Interviewer: The target is a DUF3577 domain-containing protein from Enterobacterales, with this sequence: MTTHTERKYFDLHTRGLGYVNRLRTVTPKKGSPFMACTIAALRGTVSEPEYTYIDVRVYNAQAVSLLEGCQDALEKKQKVLIAFSIGDIYPECFTYQAGPKKDQCGCSIKGRLIKITTIKIDGHEVYREGAGESQPTDA

The starting binder is a nanobody: EVQLVESGGGLVQPGRSLTLSCAASGFTFSVTKSGWYRQAPGKQRELVAAIFLRITKYADSVKGRFTISRDNAKNSIYLQMNSLRPEDTALYYCAAIRVGLSKKIYWGQGTQVTVSS

This is the structural model for those sequences.
């Protein structure tokens, strides 16, 4: 029996740790609104970290709820670090339309945020998938 | 469909305690910012307490007297109200904030708390 309740995806997955930036809701002219953000994904050594920036769309309902709850922290300029799984990364090239780089080529890495497994805010873990449930005041 | 059902309100004397409960369907409190608001006659609705993951926030007027908590197994949040004062008299609403992509706050019907001699 064949079911078509959800899209099937290939397993081009990228996992890591990264800081959430530019969290926003995108309302396209055609189609439903979706959540988007830029993940500053950590690479290199812990002592000398470098970043790979990945622009992601977020469709998974739990990931959307988790990121929406982090909006207050992001507005306060707190550091929101997530452990992520991103699917279907690809480069998207473009030409700058304005500013000092106008008419120059740029490239961004795009993907689909599949899952968030941990969240730290300013170094304090506030979420871990699969951990025992706890009250806000104790575990 | 998001639904929120409050209970536990009533008439109590100053200095006494009440516990409000809110059960939810259509979303889960464990990953959703939520909380309690109240509205006194002639006033705007105000935040009393909020909870998101392991983070809680309280209005200054209730800090130290009220405690928000969550039971993920029952998909419920609670407001423990101690040392009640006449100025705590209000209609108390359970709220869910930004369920999915919504920028709206979803409200229950409210439960009345009256603190009077």
């Amino acid at each position: 029996m064949t079911t078509h309740t959800e899209r099937k995806y290939f397993d081009l997955h990228t996992r890591g740790l990264g800081y959430v930036n530019r969290l926003r809701t995108v309302t396209p002219k055609k189609g439903s609104p979706f959540m988007a953000c830029t993940i500053a994904a950590l690479r290199g050594t812990v002592s000398e970290p470098e970043y790979t920036y990945i622009d992601v769309r977020v469709y998974n309902a739990q990931a959307v709820s988790l990121l929406e709850g982090c909006q207050d922290a992001l507005e306060k300029k707190q550091k929101v670090l997530i452990a992520f799984s991103i699917g279907d990364i690809y480069p998207e090239c473009f030409t700058y339309q304005a500013g000092p780089k106008k008419d120059q080529c740029g490239c961004s890495i795009k993907g689909r945020l599949i899952k968030i497994t941990t969240i730290k805010i300013d170094g304090h873990e506030v979420y871990r998938e699969g951990a025992g449930e706890s009250q806000p005041t104790d575990a | 469909e998001v639904q929120l059902v409050e209970s536990g309100g009533g008439l109590v004397q100053p200095g006494r305690s009440l516990t409000l409960s809110c059960a939810a369907s259509g979303f889960t409190f464990s990953v959703t910012k939520s909380g309690w608001y109240r509205q006194a006659p002639g006033k705007q609705r105000e935040l009393v307490a909020a909870i998101f993951l392991r983070i809680t926030k309280y209005a200054d007027s209730v800090k130290g007297r009220f405690t928000i908590s969550r039971d993920n197994a029952k998909n419920s949040i609670y407001l423990q109200m101690n040392s009640l004062r006449p100025e705590d008299t209000a209609l108390y609403y359970c709220a869910a904030i930004r369920v999915g992509l919504s920028k709206k706050i979803y409200w229950g019907q409210g439960t009345q708390v009256t603190v009077s001699s």

Where does it sit?

Designer: On a site combining a helix, from target Q62 to D72, with nearby strands and loops, including the stretches around F34 and V126. Every structure and every shift in binding here is a prediction, not a measurement. Numbering runs sequentially along each chain, without an antibody scheme.

Interviewer: The starting design is our incumbent, the one to beat. Does I55->K, in CDR2, make it a weaker binder?

Designer: Yes, far weaker in the prediction. Binder I55 rests against target V126, and with lysine there is no reliable pose. A charged side chain probably suits that nonpolar contact poorly.

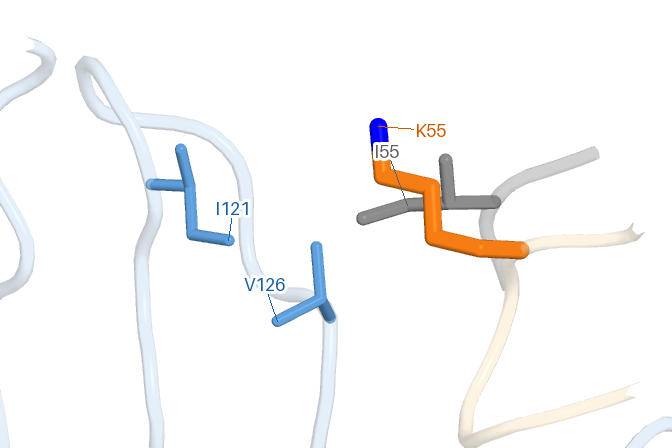
I55->K near target I121 and V126, with the old side chain gray, the new one orange and target residues blue. Throughout, dashed lines are the polar contacts of just the one model drawn; the text follows the consensus of the predictions, so the two can differ.

Interviewer: Does R98->L, in CDR3, help or hurt?

Designer: It hurts predicted binding. Binder R98 lies against target E68 and Q71, while the leucine design cannot be placed with confidence. This polar, acidic stretch of helix plausibly prefers a long, positive side chain.

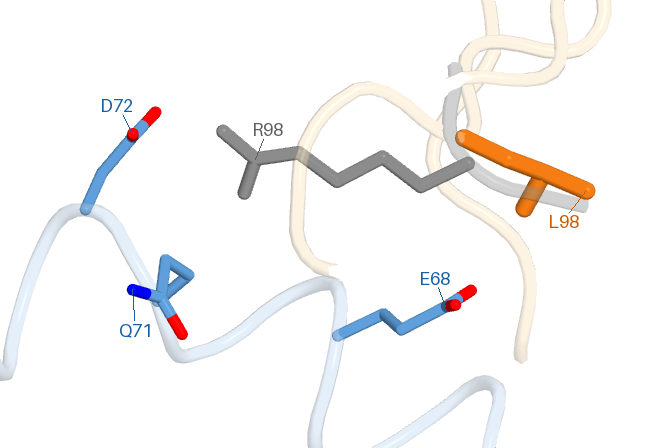
R98->L beside target E68, Q71 and D72.

Interviewer: Would the I51->M design bind better or worse than the incumbent?

Designer: Far worse, as modelled. Binder I51, in CDR2, has no consistent contact with the target, and methionine leaves the pose uncertain. Contacts don't explain the loss, though the residue may support the loop from within.

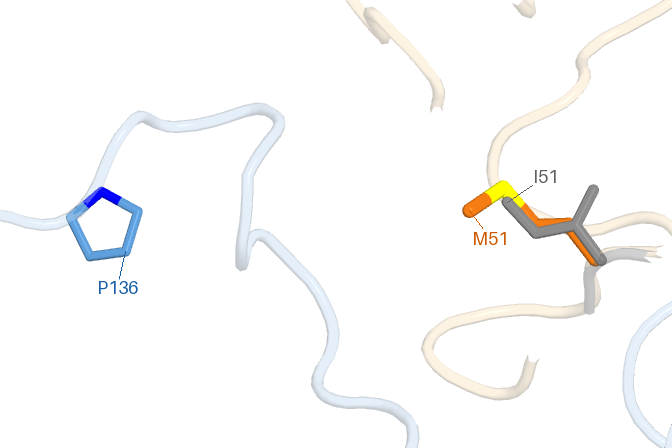
I51->M with target P136.

Interviewer: Is the G100->L design worse at binding than the incumbent?

Designer: No, it is predicted to be better, and becomes the incumbent. The CDR3 glycine only grazes target V64, S65 and E68. Leucine settles against target L23, M35, E68 and Q71, and its backbone hydrogen-bonds to T25. That added packing seems to outweigh two losses: binder L101's contact with target P33, and binder K103's salt bridge to target E68.

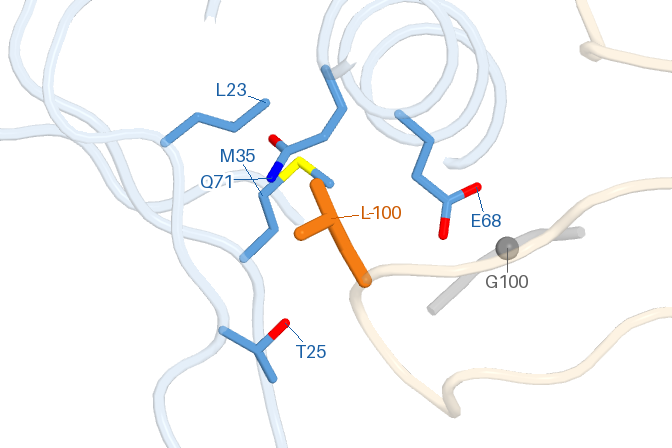
G100->L among target L23, T25, M35, E68 and Q71, with the old binder laid onto the new pose.

Interviewer: Does V99->T, next door, weaken the binder?

Designer: No, it strengthens computed binding, and is carried forward with L100. Binder V99 only brushes target E68, whereas threonine hydrogen-bonds to target Q71. The two side chains have nearly the same shape, so the new hydroxyl is the likely source of the gain.

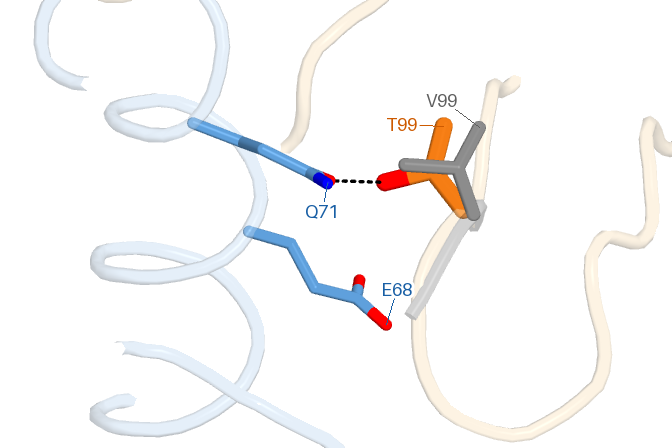
V99->T beside target E68 and Q71.

Interviewer: Do V31->L in CDR1 and I55->Q in CDR2 together help or hurt?

Designer: They hurt predicted binding badly. In the incumbent, V31 meets target Q62 and L66, and I55 meets target V126; the changed design has no dependable pose. The result echoes the earlier polar replacement of I55, but either change could be responsible.

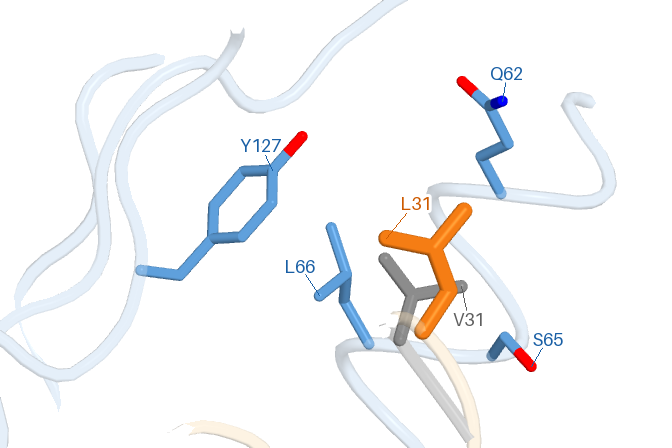
V31->L near target Q62, S65, L66 and Y127.

Interviewer: Would a design with T28->D and S102->Y bind better or worse?

Designer: Far better, by prediction, and both changes join the incumbent. Neither old residue has a lasting target contact. Now D28, in CDR1, just reaches target Q62, and Y102, in CDR3, skims target V64 and E68. Such light contacts don't explain so large a gain, and neither change can be credited alone.

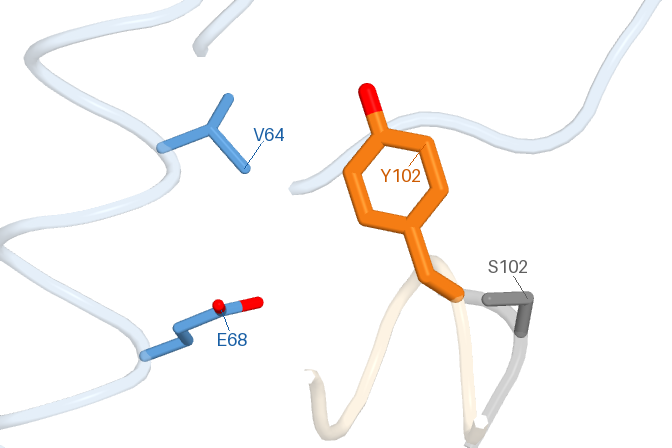
S102->Y beside target V64 and E68.

Interviewer: Is the L53->V design a poorer binder than that incumbent?

Designer: No, it is computed to be about equivalent, so L53 stays. This CDR2 leucine touches target L66, V126 and Y127, and the shorter valine keeps V126 and Y127. Binder R98 stops packing against target E68, but binder D28, V31 and R54 gain contacts with target Q62, S65 and E125 respectively, which may compensate.

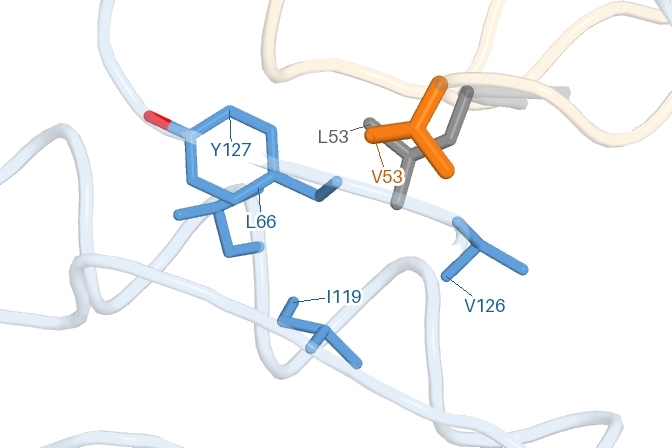
L53->V among target L66, I119, V126 and Y127.

Interviewer: Do D28->I and F52->S together make it a weaker binder?

Designer: Yes, predicted binding is far weaker. Binder F52, in CDR2, covers target L66, G69 and C70, while serine hardly reaches G69. Its neighbor L53 also loses target L66 and Y127, and binder I28 gives up the faint contact with target Q62. Losing the ring is a plausible cause, though this design doesn't separate the changes.

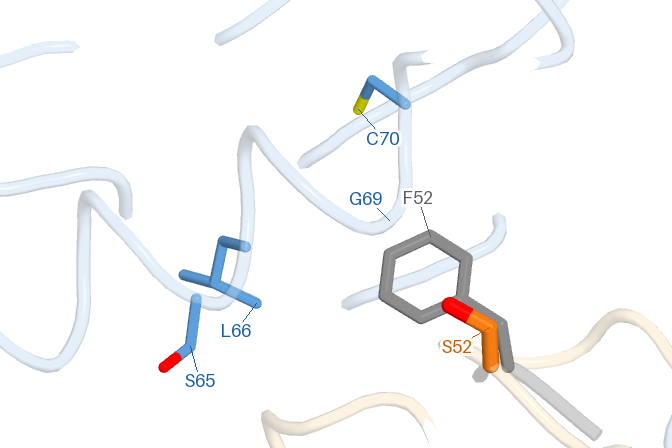
F52->S beside target S65, L66, G69 and C70.

Interviewer: Does V31->I help or hurt?

Designer: Neither, in the prediction, so valine remains. Both side chains lie against target Q62 and L66, with isoleucine trading target Y127 for S65. Binder R54 also gains a backbone hydrogen bond to target T137. There seems to be room for a slightly larger branched residue, without any reward.

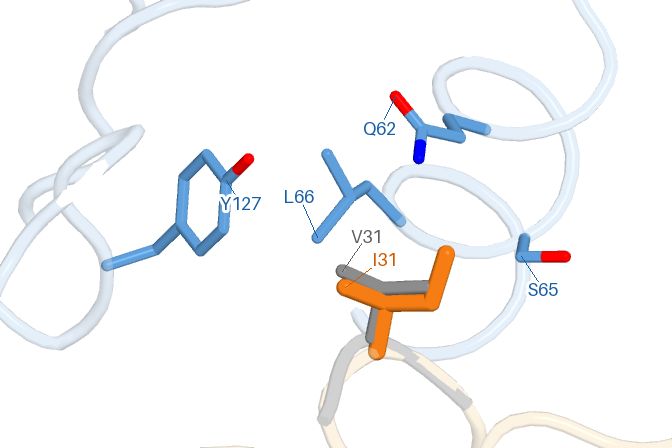
V31->I near target Q62, S65, L66 and Y127.

Interviewer: Would the L101->N design bind better or worse than the incumbent?

Designer: It is expected to bind far worse. In the incumbent's model, this CDR3 leucine nestles against target P33 and F34. Asparagine leaves both and only grazes target T25. Binder T99 and L100 pick up contacts, but R98 loses its hydrogen bond to target S65. A polar amide is probably a poor partner for the proline and phenylalanine rings.

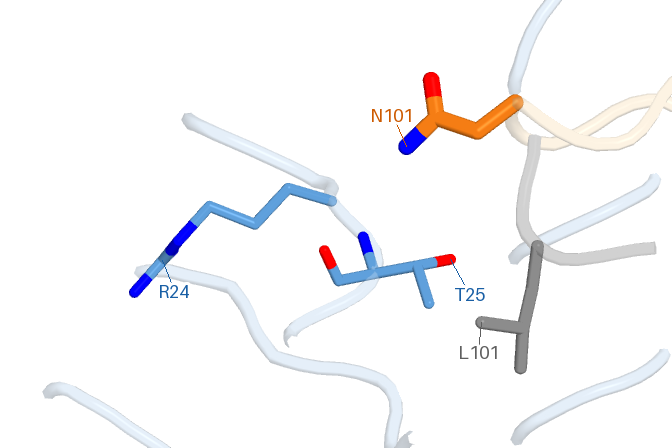
L101->N near target R24 and T25, with the old binder laid onto the new pose.

Interviewer: Is the F52->H design worse at binding?

Designer: Yes, it is modelled as worse. Histidine hydrogen-bonds to the backbone of target S65 and touches E68 and G69, but gives up L66 and C70. The salt bridge from binder K33 to target D72 goes too. Apparently a smaller, polar ring cannot replace phenylalanine's hydrophobic coverage, even with a hydrogen bond added.

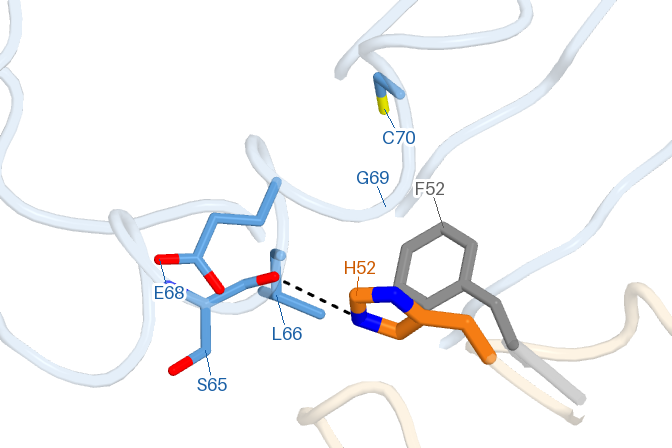
F52->H beside target S65, L66, E68, G69 and C70.

Interviewer: Does T56->F, in CDR2, weaken binding?

Designer: No, predicted binding is essentially unchanged, and threonine stays. It only brushes target T137 and D138, and phenylalanine finds no steady partner. A large hydrophobic group presumably adds little with nothing to lie against.

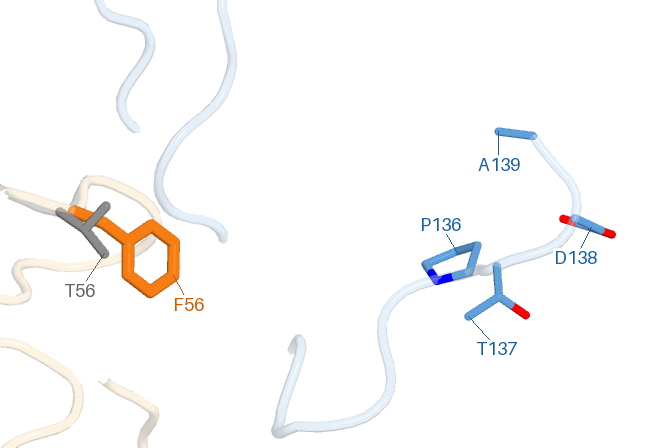
T56->F near target P136, T137, D138 and A139.

Interviewer: Does R54->W help or hurt?

Designer: It hurts, as computed. This CDR2 arginine hydrogen-bonds to the backbone of target E125 and leans on V126. Tryptophan spreads over target E125, V126 and Q135, with a backbone hydrogen bond to T137, but loses the bond to E125. A flexible, positive donor may suit this acidic neighborhood better than a broad ring does.

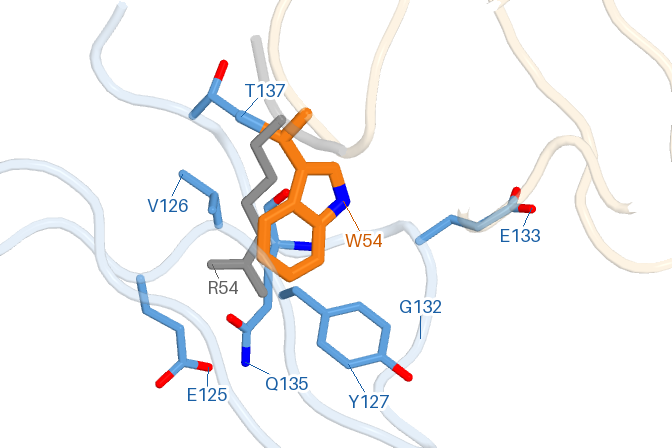
R54->W among target E125, V126, Q135 and T137.

Interviewer: Would L53->P with L101->Y bind better or worse?

Designer: Far worse, according to the prediction. Binder P53 keeps target Y127 but loses L66 and V126. Binder Y101 retains target P33 and F34, adds T25 and V64, and forms hydrogen bonds, while binder T99 loses its bond to target Q71. Proline may distort CDR2, or tyrosine may shift CDR3; the pair leaves that open.

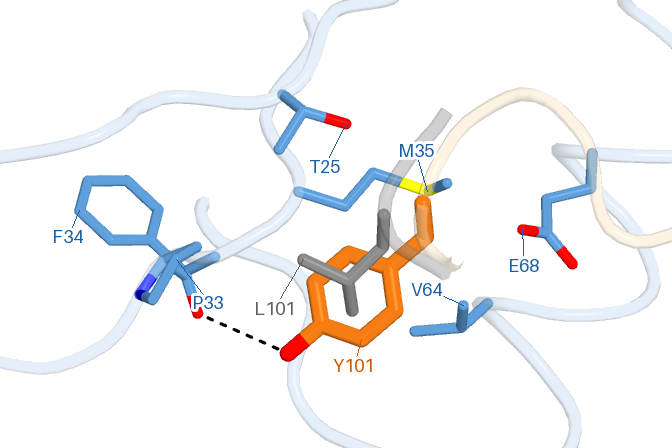
L101->Y among target T25, P33, F34, M35, V64 and E68.

Interviewer: Is the I51->L design worse at binding than the incumbent?

Designer: No, the two are predicted to be about equal, and isoleucine is kept. Neither residue holds a target contact. Since methionine fares so poorly, this position may need a branched hydrophobic side chain for the binder's own packing.

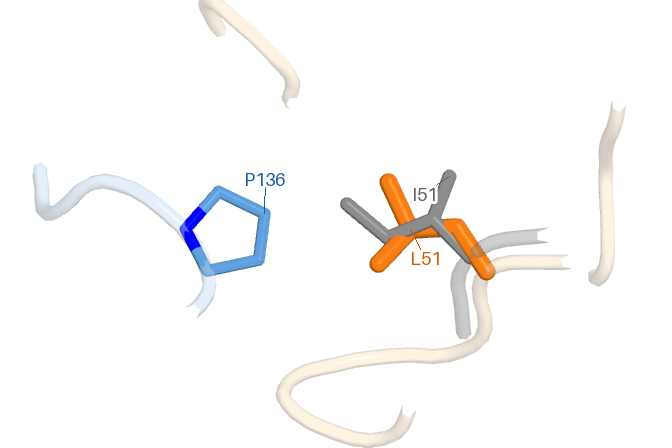
I51->L with target P136.

Interviewer: Does F52->Q make this a weaker binder?

Designer: Yes, far weaker in the model. Glutamine keeps target G69 but loses L66 and C70. Despite some gains elsewhere, binder K33 loses its salt bridge to target D72, and binder L53 slips off target L66. Glycine leaves a flat patch on a helix, which a nonpolar ring probably covers better than a flexible amide.

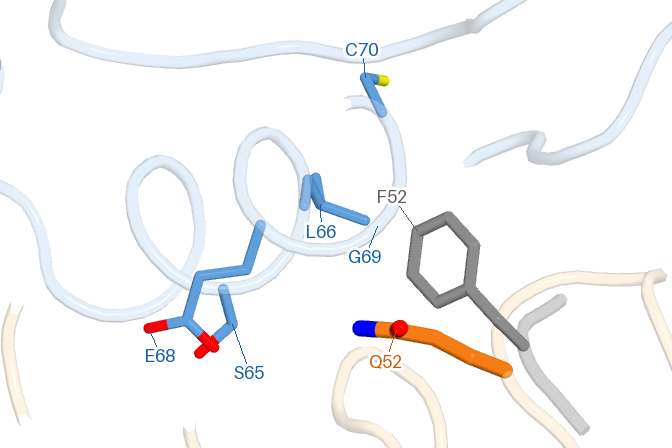
F52->Q beside target S65, L66, E68, G69 and C70.

Interviewer: Which design comes out best overall?

Designer: The one carrying T28->D, V99->T, G100->L and S102->Y. It is predicted to bind far better than the start, with a confidently modelled interface. Its sequence is: EVQLVESGGGLVQPGRSLTLSCAASGFDFSVTKSGWYRQAPGKQRELVAAIFLRITKYADSVKGRFTISRDNAKNSIYLQMNSLRPEDTALYYCAAIRTLLYKKIYWGQGTQVTVSS

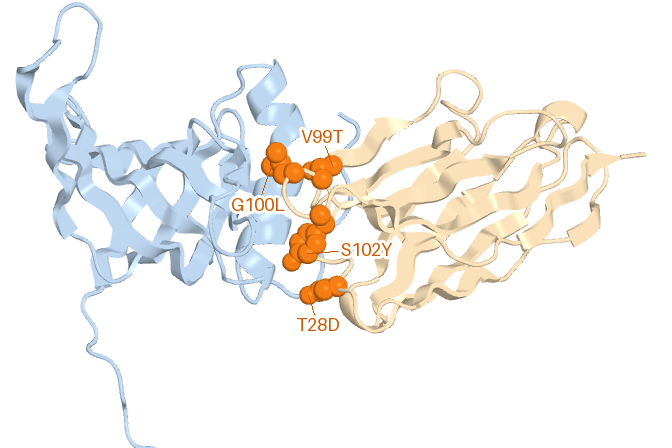
The whole final complex, with the target pale blue, the binder pale orange and side chains that differ from the start as orange spheres.

Interviewer: What does this target want from a binder?

Designer: The predictions favor hydrophobic contacts from both CDR2 and CDR3. In CDR2, that means phenylalanine at 52 over target L66, G69 and C70, leucine or valine at 53 against target V126 and Y127, and isoleucine at 55 on target V126. In CDR3, it means leucine at 100 against target L23 and M35, and leucine at 101 against target P33 and F34. In CDR1, valine or isoleucine serves at 31.

Around these, they favor matched polar partners: binder R98 with target S65 and E68, T99 with target Q71, and R54 with target E125. Binder K33 pairs with target D72, though no design varies it. D28 and Y102 are favored as a pair, for unclear reasons.

They argue against polar replacements at binder positions 52, 55 and 101, hydrophobic replacements for R54 and R98, and methionine at 51. Extra contacts alone do not ensure better predicted binding; each side chain's chemistry apparently has to suit the patch it meets.